Biochemist: Which surface of the target, a DUF4430 domain-containing protein from Euteleosteomorpha, does this antibody Fv cover?

Target sequence: MNCVFTWFVWCEALLLSLLPWTLTEAPPMIPIAIMVKNTLQNKPLQTYKTEVISGGILLGAMTRLRDSDAGFTFTFSDNVNYGPYLESVNGVTGNNEAHTYWELLANVTNGGFQRTEVGIGCIIPSPYQQIILNFTVW

Starting Fv, numbered sequentially along each chain: VH: QVQLVQSGAEVKKPGASVKVSCKASGYDFEYSEFHWVRQAPGQGLEWMGYIVPGLSDIKYNEKFKGKATMTSDTSASTAYMELSSLRSDDTAVYYCARDGYLTSKTLLYWGQGTTVTVSS VL: DIVMTQSPSTLSASVGDRVTITCKASQSINRNLAWYQQKPGKAPKLLISDAKKLQSGVPSRFSGSGSGTEFTLTISSLQPDDFATYFCQQLDLLPLTFGQGTKLEIK

Predicted starting complex, target first:
Amino acid sequence: MNCVFTWFVWCEALLLSLLPWTLTEAPPMIPIAIMVKNTLQNKPLQTYKTEVISGGILLGAMTRLRDSDAGFTFTFSDNVNYGPYLESVNGVTGNNEAHTYWELLANVTNGGFQRTEVGIGCIIPSPYQQIILNFTVW
Amino acid sequence: QVQLVQSGAEVKKPGASVKVSCKASGYDFEYSEFHWVRQAPGQGLEWMGYIVPGLSDIKYNEKFKGKATMTSDTSASTAYMELSSLRSDDTAVYYCARDGYLTSKTLLYWGQGTTVTVSS
Amino acid sequence: DIVMTQSPSTLSASVGDRVTITCKASQSINRNLAWYQQKPGKAPKLLISDAKKLQSGVPSRFSGSGSGTEFTLTISSLQPDDFATYFCQQLDLLPLTFGQGTKLEIK
Repeated sequence: MNCVFTWFVWCEALLLSLLPWTLTEAPPMIPIAIMVKNTLQNKPLQTYKTEVISGGILLGAMTRLRDSDAGFTFTFSDNVNYGPYLESVNGVTGNNEAHTYWELLANVTNGGFQRTEVGIGCIIPSPYQQIILNFTVW
Repeated sequence: QVQLVQSGAEVKKPGASVKVSCKASGYDFEYSEFHWVRQAPGQGLEWMGYIVPGLSDIKYNEKFKGKATMTSDTSASTAYMELSSLRSDDTAVYYCARDGYLTSKTLLYWGQGTTVTVSS
Repeated sequence: DIVMTQSPSTLSASVGDRVTITCKASQSINRNLAWYQQKPGKAPKLLISDAKKLQSGVPSRFSGSGSGTEFTLTISSLQPDDFATYFCQQLDLLPLTFGQGTKLEIK
């Protein structure tokens, strides 16, 4: 079940599935955790609680967290071939010359974390799911 | 309700080892940061390191690398810290501490402390 | 390592006084600072996170301020229960480091 992909793809079909939802009664908010891991720069693990609309995507939860006063920031780039690509978290930007990037991991039912198969625009978190943004090398 | 219960006081001779346990109750053992902090008699607090059991993420303060070894047992919901080659200046109270529920970036929950006394 | 320097080391005050404890970091830690209270024989107790966020159950007479390198803990009207030792801690960079402590004593 391990995802070997080191990059993320923008998911157009997922965005289209959200349009009918926003035209109806709002679904419940579900809690999730976003964990920022950066051992390359000796940063402690930073855990943020946020929420996402049930069936909503991780990008939405990250945006909600960024717009709060939690001190969480991020940037991403849009690429028609690869979708939204996470560029920076909390002021730390991946660098192709240094071979650094932000890896996405999510916890699984039997414990542990696995690299996601899709990017922040396509991940639909489960209630209480823990998502790791891991600053690492490729 | 999160509670951290540490093992009892220990008296050791120089050169011995001691293993302090920190049993956690409540949800989220695997995904919580378990920190170890020492306090020598009459002194301040000194951070020793942390472990996140579910991530196998272990970081040591360089000062204690080689002295302290942090492990965990998820099935027992227990974090451990072993101190090796004890010297008299290892005499201190050793605390385990945990971050808060999902949103805390600080040491919210503390064990009662374990006094380790090293004397000949 | 980031050095956290508290001042004063000891503070004598009377019930009802306004007291201020300062903590200076050797480099910017943004808002990644916590304040703890410790009474003799007890574990530390978290008072304030993120420099200014009061922990649930902590009396409103406690407040924190600052960002960057200078931070303060203020007790607006000192109560008998507040005589203790106070520590700041930076959480911006490993190794995590504490200030040396400020002992608040009854005058």

Structural biologist: It covers a patch of strands and adjoining loops. The light chain holds target Asn42, Lys43 and Pro44, while the heavy chain reaches target Leu45, Lys49, Phe113 and Gln130. All structures and binding outcomes here are computed, not measured.

Biochemist: Light-chain Leu94, in CDR-L3, lies against target Asn42, Lys43 and Pro44, sharing a backbone hydrogen bond with Asn42. True or false: L94Q would favor binding.

Structural biologist: False; predicted binding weakens, so the starting design remains the incumbent, our best so far. The variant has no reliable placement, but glutamine may be too polar to replace leucine's packing.

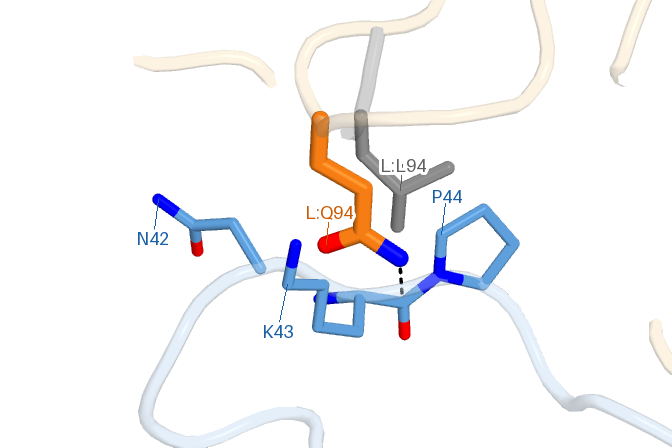
Light-chain L94Q beside target Asn42, Lys43 and Pro44, with the old side chain gray, the new one orange and target residues blue. Throughout, dashed lines are the polar contacts of just the one model drawn; the text follows the consensus of the predictions, so the two can differ.

Biochemist: Heavy-chain Lys105, in CDR-H3, has no lasting target contact. What's the verdict on K105N?

Structural biologist: Favorable: predicted binding improves greatly, making this the incumbent. Asn105 meets target Pro44 and hydrogen-bonds to the target's Leu45 backbone, while heavy-chain Tyr50 also gains contact with that proline. A short, neutral amide probably suits this exposed backbone better than a long, charged lysine.

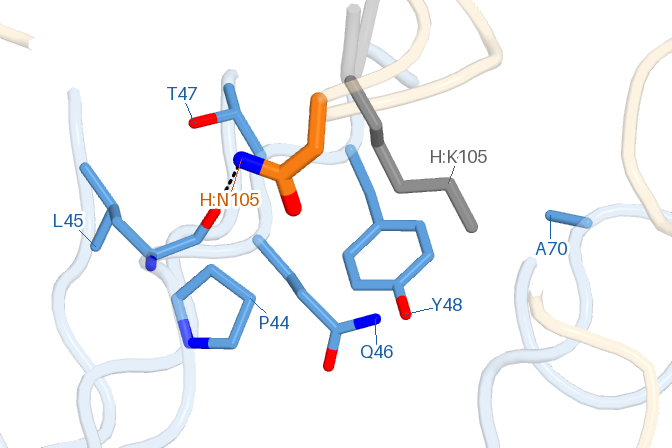
Heavy-chain K105N with target Pro44 through Tyr48 and Ala70.

Biochemist: What's the effect of heavy-chain N105D, replacing that asparagine against target Pro44 and Leu45?

Structural biologist: Negative, by prediction, so Asn105 stays. Aspartate holds no steady contact, and heavy-chain Tyr50 and Tyr101 lose target Pro44 and Lys49, respectively. The shape is similar, so the likely trouble is the added charge or the missing hydrogen-bond donor.

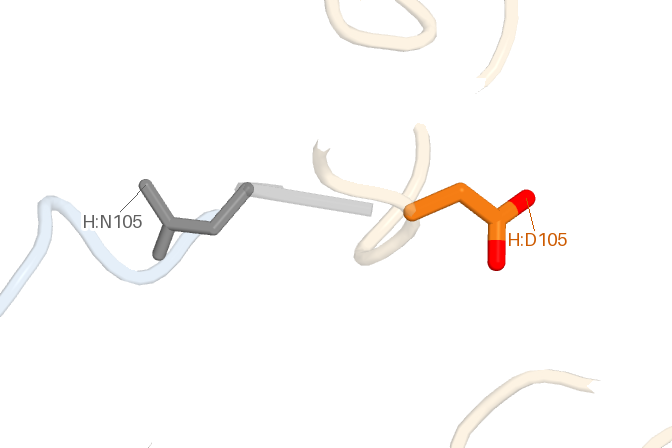
Heavy-chain N105D, with the old binder overlaid on the new pose.

Biochemist: This round combines heavy-chain S104H and N105F with light-chain D92I. Alongside heavy-chain Asn105's contacts, Ser104 touches target Gln46 and Thr47 and bonds to the Leu45 and Thr47 backbone. Light-chain Asp92 holds target Lys43 by a salt bridge and a backbone hydrogen bond. True or false: these would favor binding.

Structural biologist: False; predicted binding is far weaker, and the incumbent stands. No dependable pose emerges. Bulky rings may crowd the target backbone, and isoleucine cannot form a salt bridge, but the blame can't be apportioned.

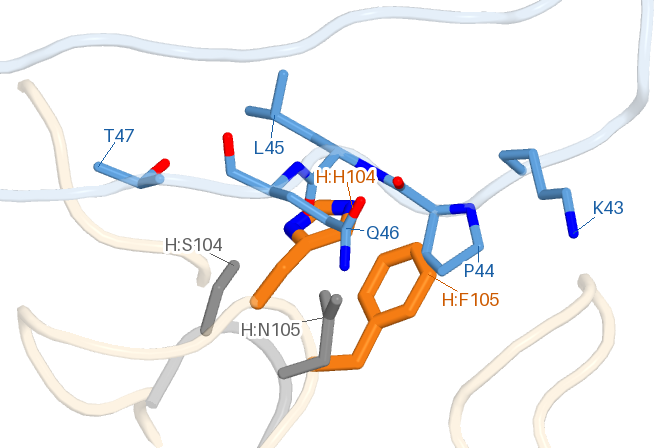
Heavy-chain S104H and N105F overlaid on the earlier pose, with target Lys43 through Thr47.

Biochemist: Heavy-chain Tyr31, in CDR-H1, rests on target Phe113 and Gln130. What's the verdict on Y31G?

Structural biologist: Neutral. Predicted binding is about the same, and the incumbent keeps tyrosine. Glycine only grazes target Met35 and Gln130, suggesting that the ring's packing adds little overall.

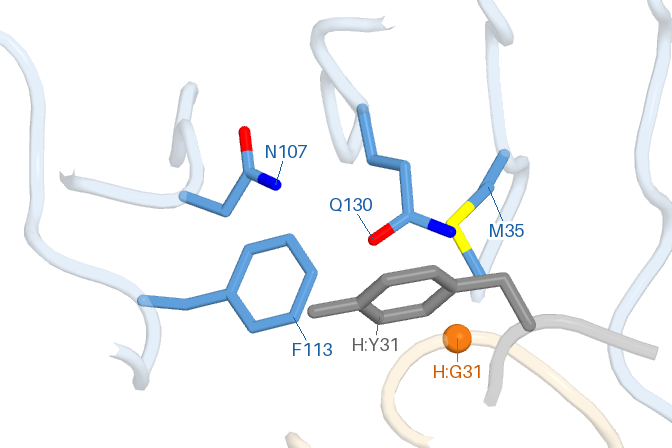
Heavy-chain Y31G with target Met35, Asn107, Phe113 and Gln130.

Biochemist: Heavy-chain Glu33, also in CDR-H1, just brushes target Leu45, Gln46 and Thr47. The effect of E33Q?

Structural biologist: Positive. The predicted gain is large, and Gln33 joins the incumbent. It hydrogen-bonds to the backbone of target Leu45. Glutamine can donate to a carbonyl oxygen where glutamate cannot, which plausibly explains why an amide again beats an acid along this stretch.

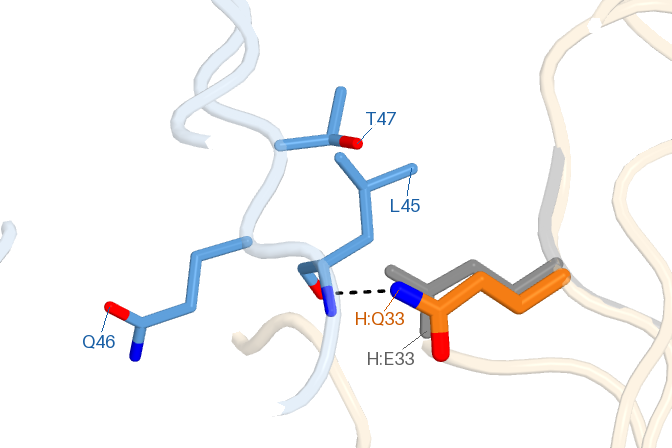
Heavy-chain E33Q with target Leu45, Gln46 and Thr47.

Biochemist: Heavy-chain Ser56, in CDR-H2, doesn't consistently touch the target. True or false: S56D would favor binding.

Structural biologist: False; modelled binding is essentially unaffected, so serine stays. Aspartate finds no partner either, and its charge presumably faces solvent.

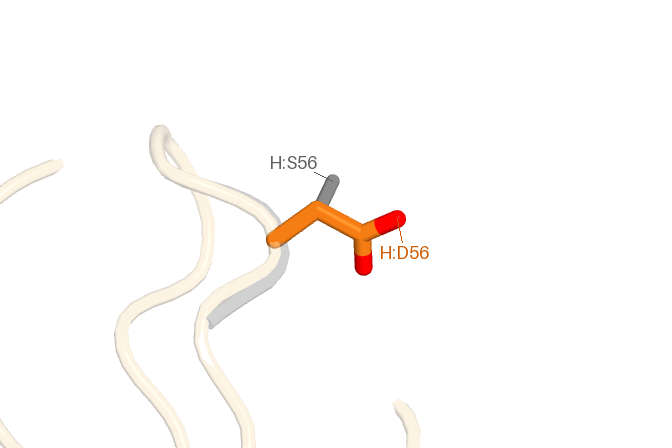
Close-up of heavy-chain S56D.

Biochemist: Heavy-chain Thr103, in CDR-H3, also lacks a steady contact. What's the verdict on T103N?

Structural biologist: Neutral in the prediction, so it isn't adopted. Asn103 lies against target Tyr48, Lys49 and Ala70 and bonds to the Lys49 backbone, while heavy-chain Asn105 gains target Gln46. However, heavy-chain Ser104 lets go of target Gln46 and Thr47, so gains and losses may cancel.

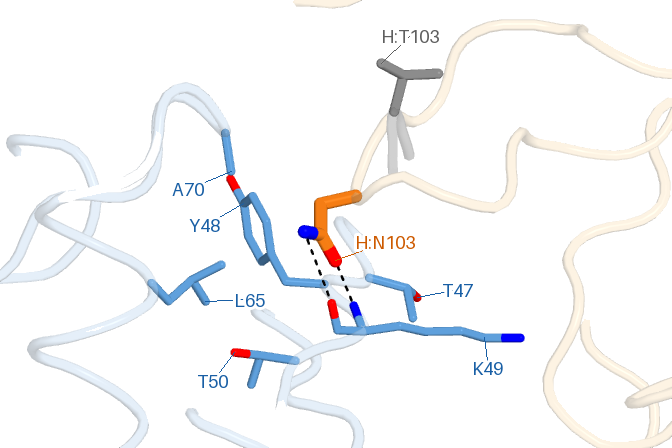
Heavy-chain T103N near target Tyr48, Lys49 and Ala70, with the old binder overlaid on the new pose.

Biochemist: So the incumbent's heavy-chain Ser104 still has its packing and hydrogen bonds along target Leu45 to Thr47. What does S104G do?

Structural biologist: Little. Predicted binding is about level, and serine is retained. Glycine gives up those contacts and heavy-chain Leu55 loses target Met35, but heavy-chain Tyr101 settles against target Thr47, perhaps compensating.

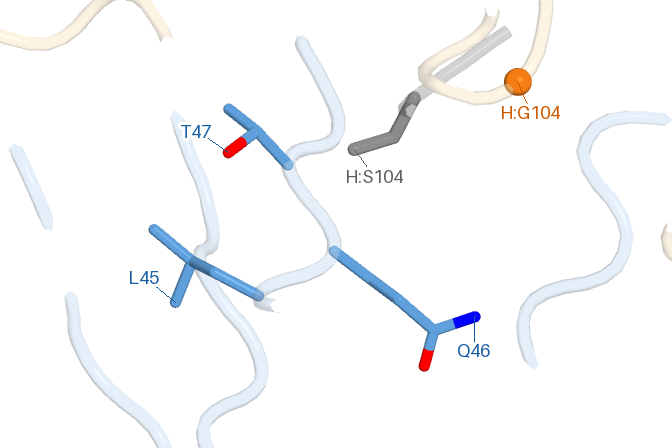
Heavy-chain S104G with target Leu45, Gln46 and Thr47.

Biochemist: In CDR-H2, heavy-chain Val52 skims target Leu45 and heavy-chain Lys59 skims target Thr39. Light-chain Asp92 pairs with target Lys43. True or false: heavy-chain V52I and K59Q with light-chain D92A would favor binding.

Structural biologist: False; expected binding falls sharply, and the incumbent holds. Heavy-chain Ile52 presses on target Leu45, and heavy-chain Gln59 remains marginal. Light-chain Ala92 scarcely reaches target Lys43 and Pro44, while light-chain Leu93 trades target Asn42 for Lys43. The salt bridge to Lys43 disappears, as does one between heavy-chain Asp28 and target Lys49. Those losses are plausible causes, though no substitution is isolated.

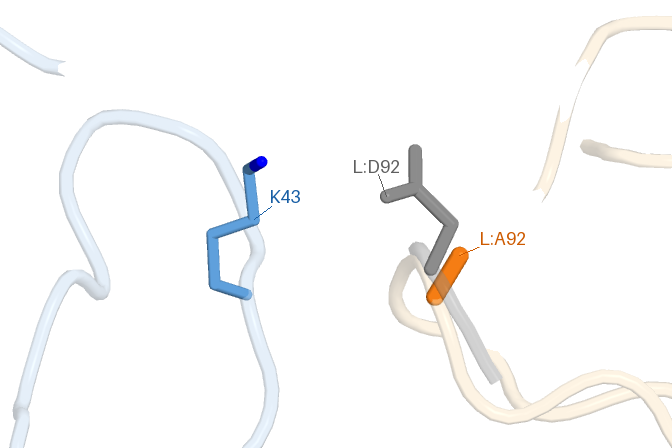
Light-chain D92A with target Lys43.

Biochemist: Now heavy-chain T103N and S104G come together with light-chain I29V, in CDR-L1. Of the old residues, only the serine steadily engages the target, along Leu45 to Thr47. What's the verdict?

Structural biologist: Favorable: predicted binding improves, and all three enter the incumbent. Heavy-chain Asn103 grazes target Lys49, and the other two make no steady contact. Heavy-chain Tyr101 leaves target Lys49 to rest on Thr47 and hydrogen-bond to Gln130, and heavy-chain Leu102 gains target Ala33. Heavy-chain Asp28 loses its salt bridge, and heavy-chain Leu55 loses target Met35.

The benefit may come from CDR-H3 rearranging. Both heavy-chain substitutions are neutral alone and I29V isn't tested separately, so the credit goes to the combination.

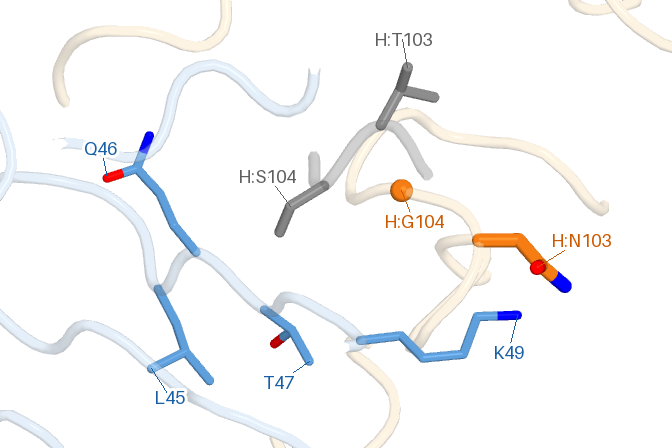
Heavy-chain S104G and T103N with target Leu45, Gln46, Thr47 and Lys49.

Biochemist: Heavy-chain Tyr50, in CDR-H2, touches target Pro44 and bonds to the Leu45 backbone. Light-chain Leu94 grips target Asn42 to Pro44, while light-chain Pro95 has no stable contact. What's the effect of heavy-chain Y50M with light-chain L94W and P95Q?

Structural biologist: Negative. The predicted loss is large, so none is kept. The variant can't be placed with confidence. A missing hydroxyl, an oversized tryptophan or a loosened loop could each contribute.

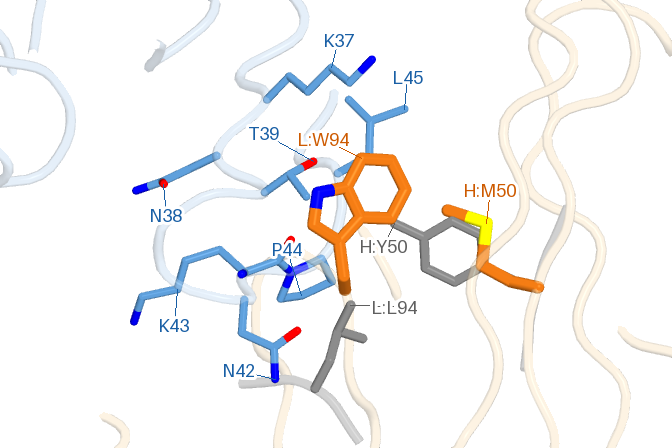
Light-chain L94W and heavy-chain Y50M overlaid on the earlier pose, near target Asn42 through Leu45.

Biochemist: Heavy-chain Leu55 touches target Phe113, and heavy-chain Tyr101 holds target Thr47 and Gln130. Heavy-chain Asn105 now lies on target Gln46 and Thr47, bonding to the latter's backbone. True or false: L55M, Y101L and N105H together would favor binding.

Structural biologist: False; they're predicted to weaken it, leaving the incumbent in place. Heavy-chain Met55 spreads over target Met35, Leu45, Phe113 and Ile132, and heavy-chain Gln33 adds packing against Leu45. Heavy-chain Leu101 touches target Thr47 and Lys49, and heavy-chain His105 touches target Gln46, but neither keeps its predecessor's hydrogen bond. The extra packing apparently fails to repay those losses.

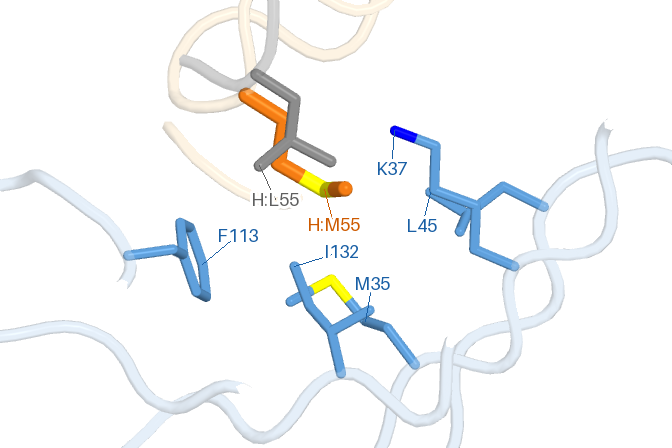
Heavy-chain L55M with target Met35, Lys37, Leu45, Phe113 and Ile132.

Biochemist: What's the verdict on light-chain P95Q alone, replacing the CDR-L3 proline that has no stable target contact?

Structural biologist: Unfavorable, with far weaker predicted binding, so proline stays. There's no trustworthy pose, and contacts don't explain the drop. Proline restricts the backbone, so it probably shapes the loop that presents its neighbors to the target.

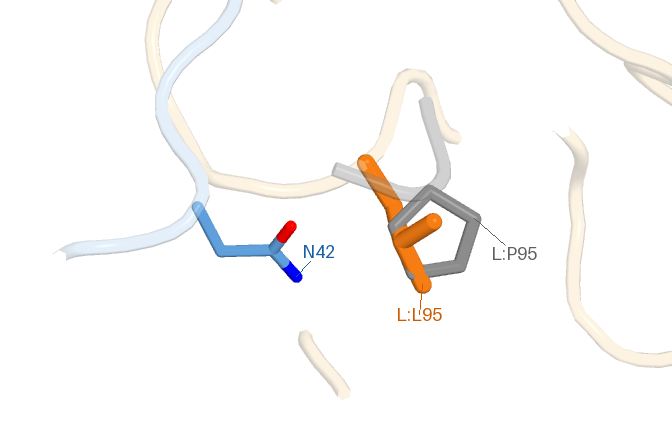
Light-chain P95Q overlaid on the earlier pose, with target Asn42.

Biochemist: Heavy-chain Asp57, in CDR-H2, hardly reaches target Lys37, heavy-chain Tyr101 holds target Thr47 and Gln130, and light-chain Leu93 leans on target Asn42 and Lys43. What's the effect of heavy-chain D57L and Y101N with light-chain L93N?

Structural biologist: Negative, as computed, and the incumbent remains. Heavy-chain Leu57, Gln33 and Val52 gain packing against target Leu45, light-chain Asn93 hydrogen-bonds to target Asn42, and heavy-chain Asp28 regains target Lys49. But heavy-chain Asn101 merely brushes target Thr47, heavy-chain Leu102 loses target Ala33, and heavy-chain Asn105 loses target Gln46 and its bond to Thr47. A loosened CDR-H3 may outweigh the gains.

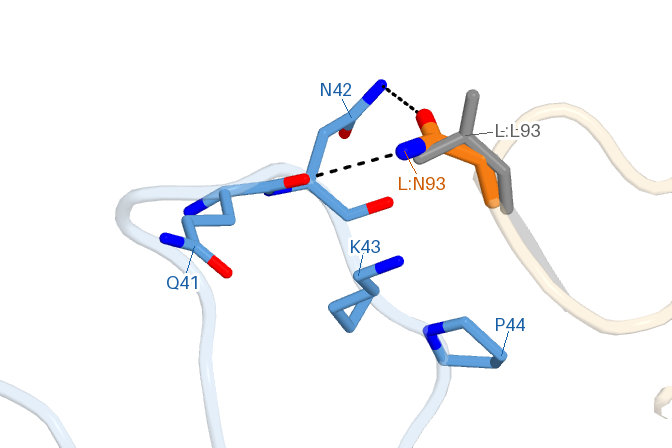
Light-chain L93N with target Gln41 through Pro44.

Biochemist: Which design is best overall?

Structural biologist: The one carrying heavy-chain E33Q, T103N, S104G and K105N with light-chain I29V. It has a confidently modelled interface and is predicted to bind far better than the start.

Its sequence: VH: QVQLVQSGAEVKKPGASVKVSCKASGYDFEYSQFHWVRQAPGQGLEWMGYIVPGLSDIKYNEKFKGKATMTSDTSASTAYMELSSLRSDDTAVYYCARDGYLNGNTLLYWGQGTTVTVSS VL: DIVMTQSPSTLSASVGDRVTITCKASQSVNRNLAWYQQKPGKAPKLLISDAKKLQSGVPSRFSGSGSGTEFTLTISSLQPDDFATYFCQQLDLLPLTFGQGTKLEIK

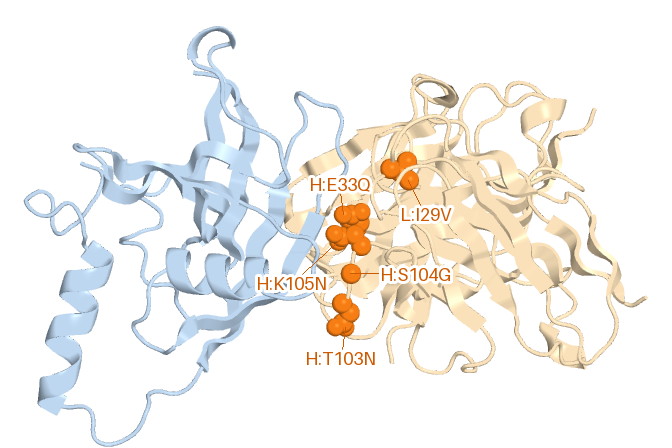
The whole final complex, with the target pale blue, the binder pale orange and side chains that differ from the start as orange spheres.

Biochemist: What does this target want from a binder?

Structural biologist: The predictions favor neutral hydrogen-bonding side chains along the target backbone from Leu45 to Thr47. Heavy-chain Gln33 and Asn105 have the clearest support, and heavy-chain Tyr50 bonds there too. Against target Asn42 to Pro44, they favor hydrophobic light-chain Leu94 with rigid Pro95 beside it. Combined substitutions also suggest keeping acidic light-chain Asp92 for target Lys43, and heavy-chain Tyr101, with its ring and hydroxyl, for target Thr47 and Gln130.

Heavy-chain positions 31 and 56 tolerate the substitutions tried. The predictions disfavor acids at heavy-chain 33 and 105, lysine and possibly bulky rings at 105, glutamine at light-chain 94 or 95, and apparently trading CDR-H3 hydrogen bonds for more hydrophobic contact.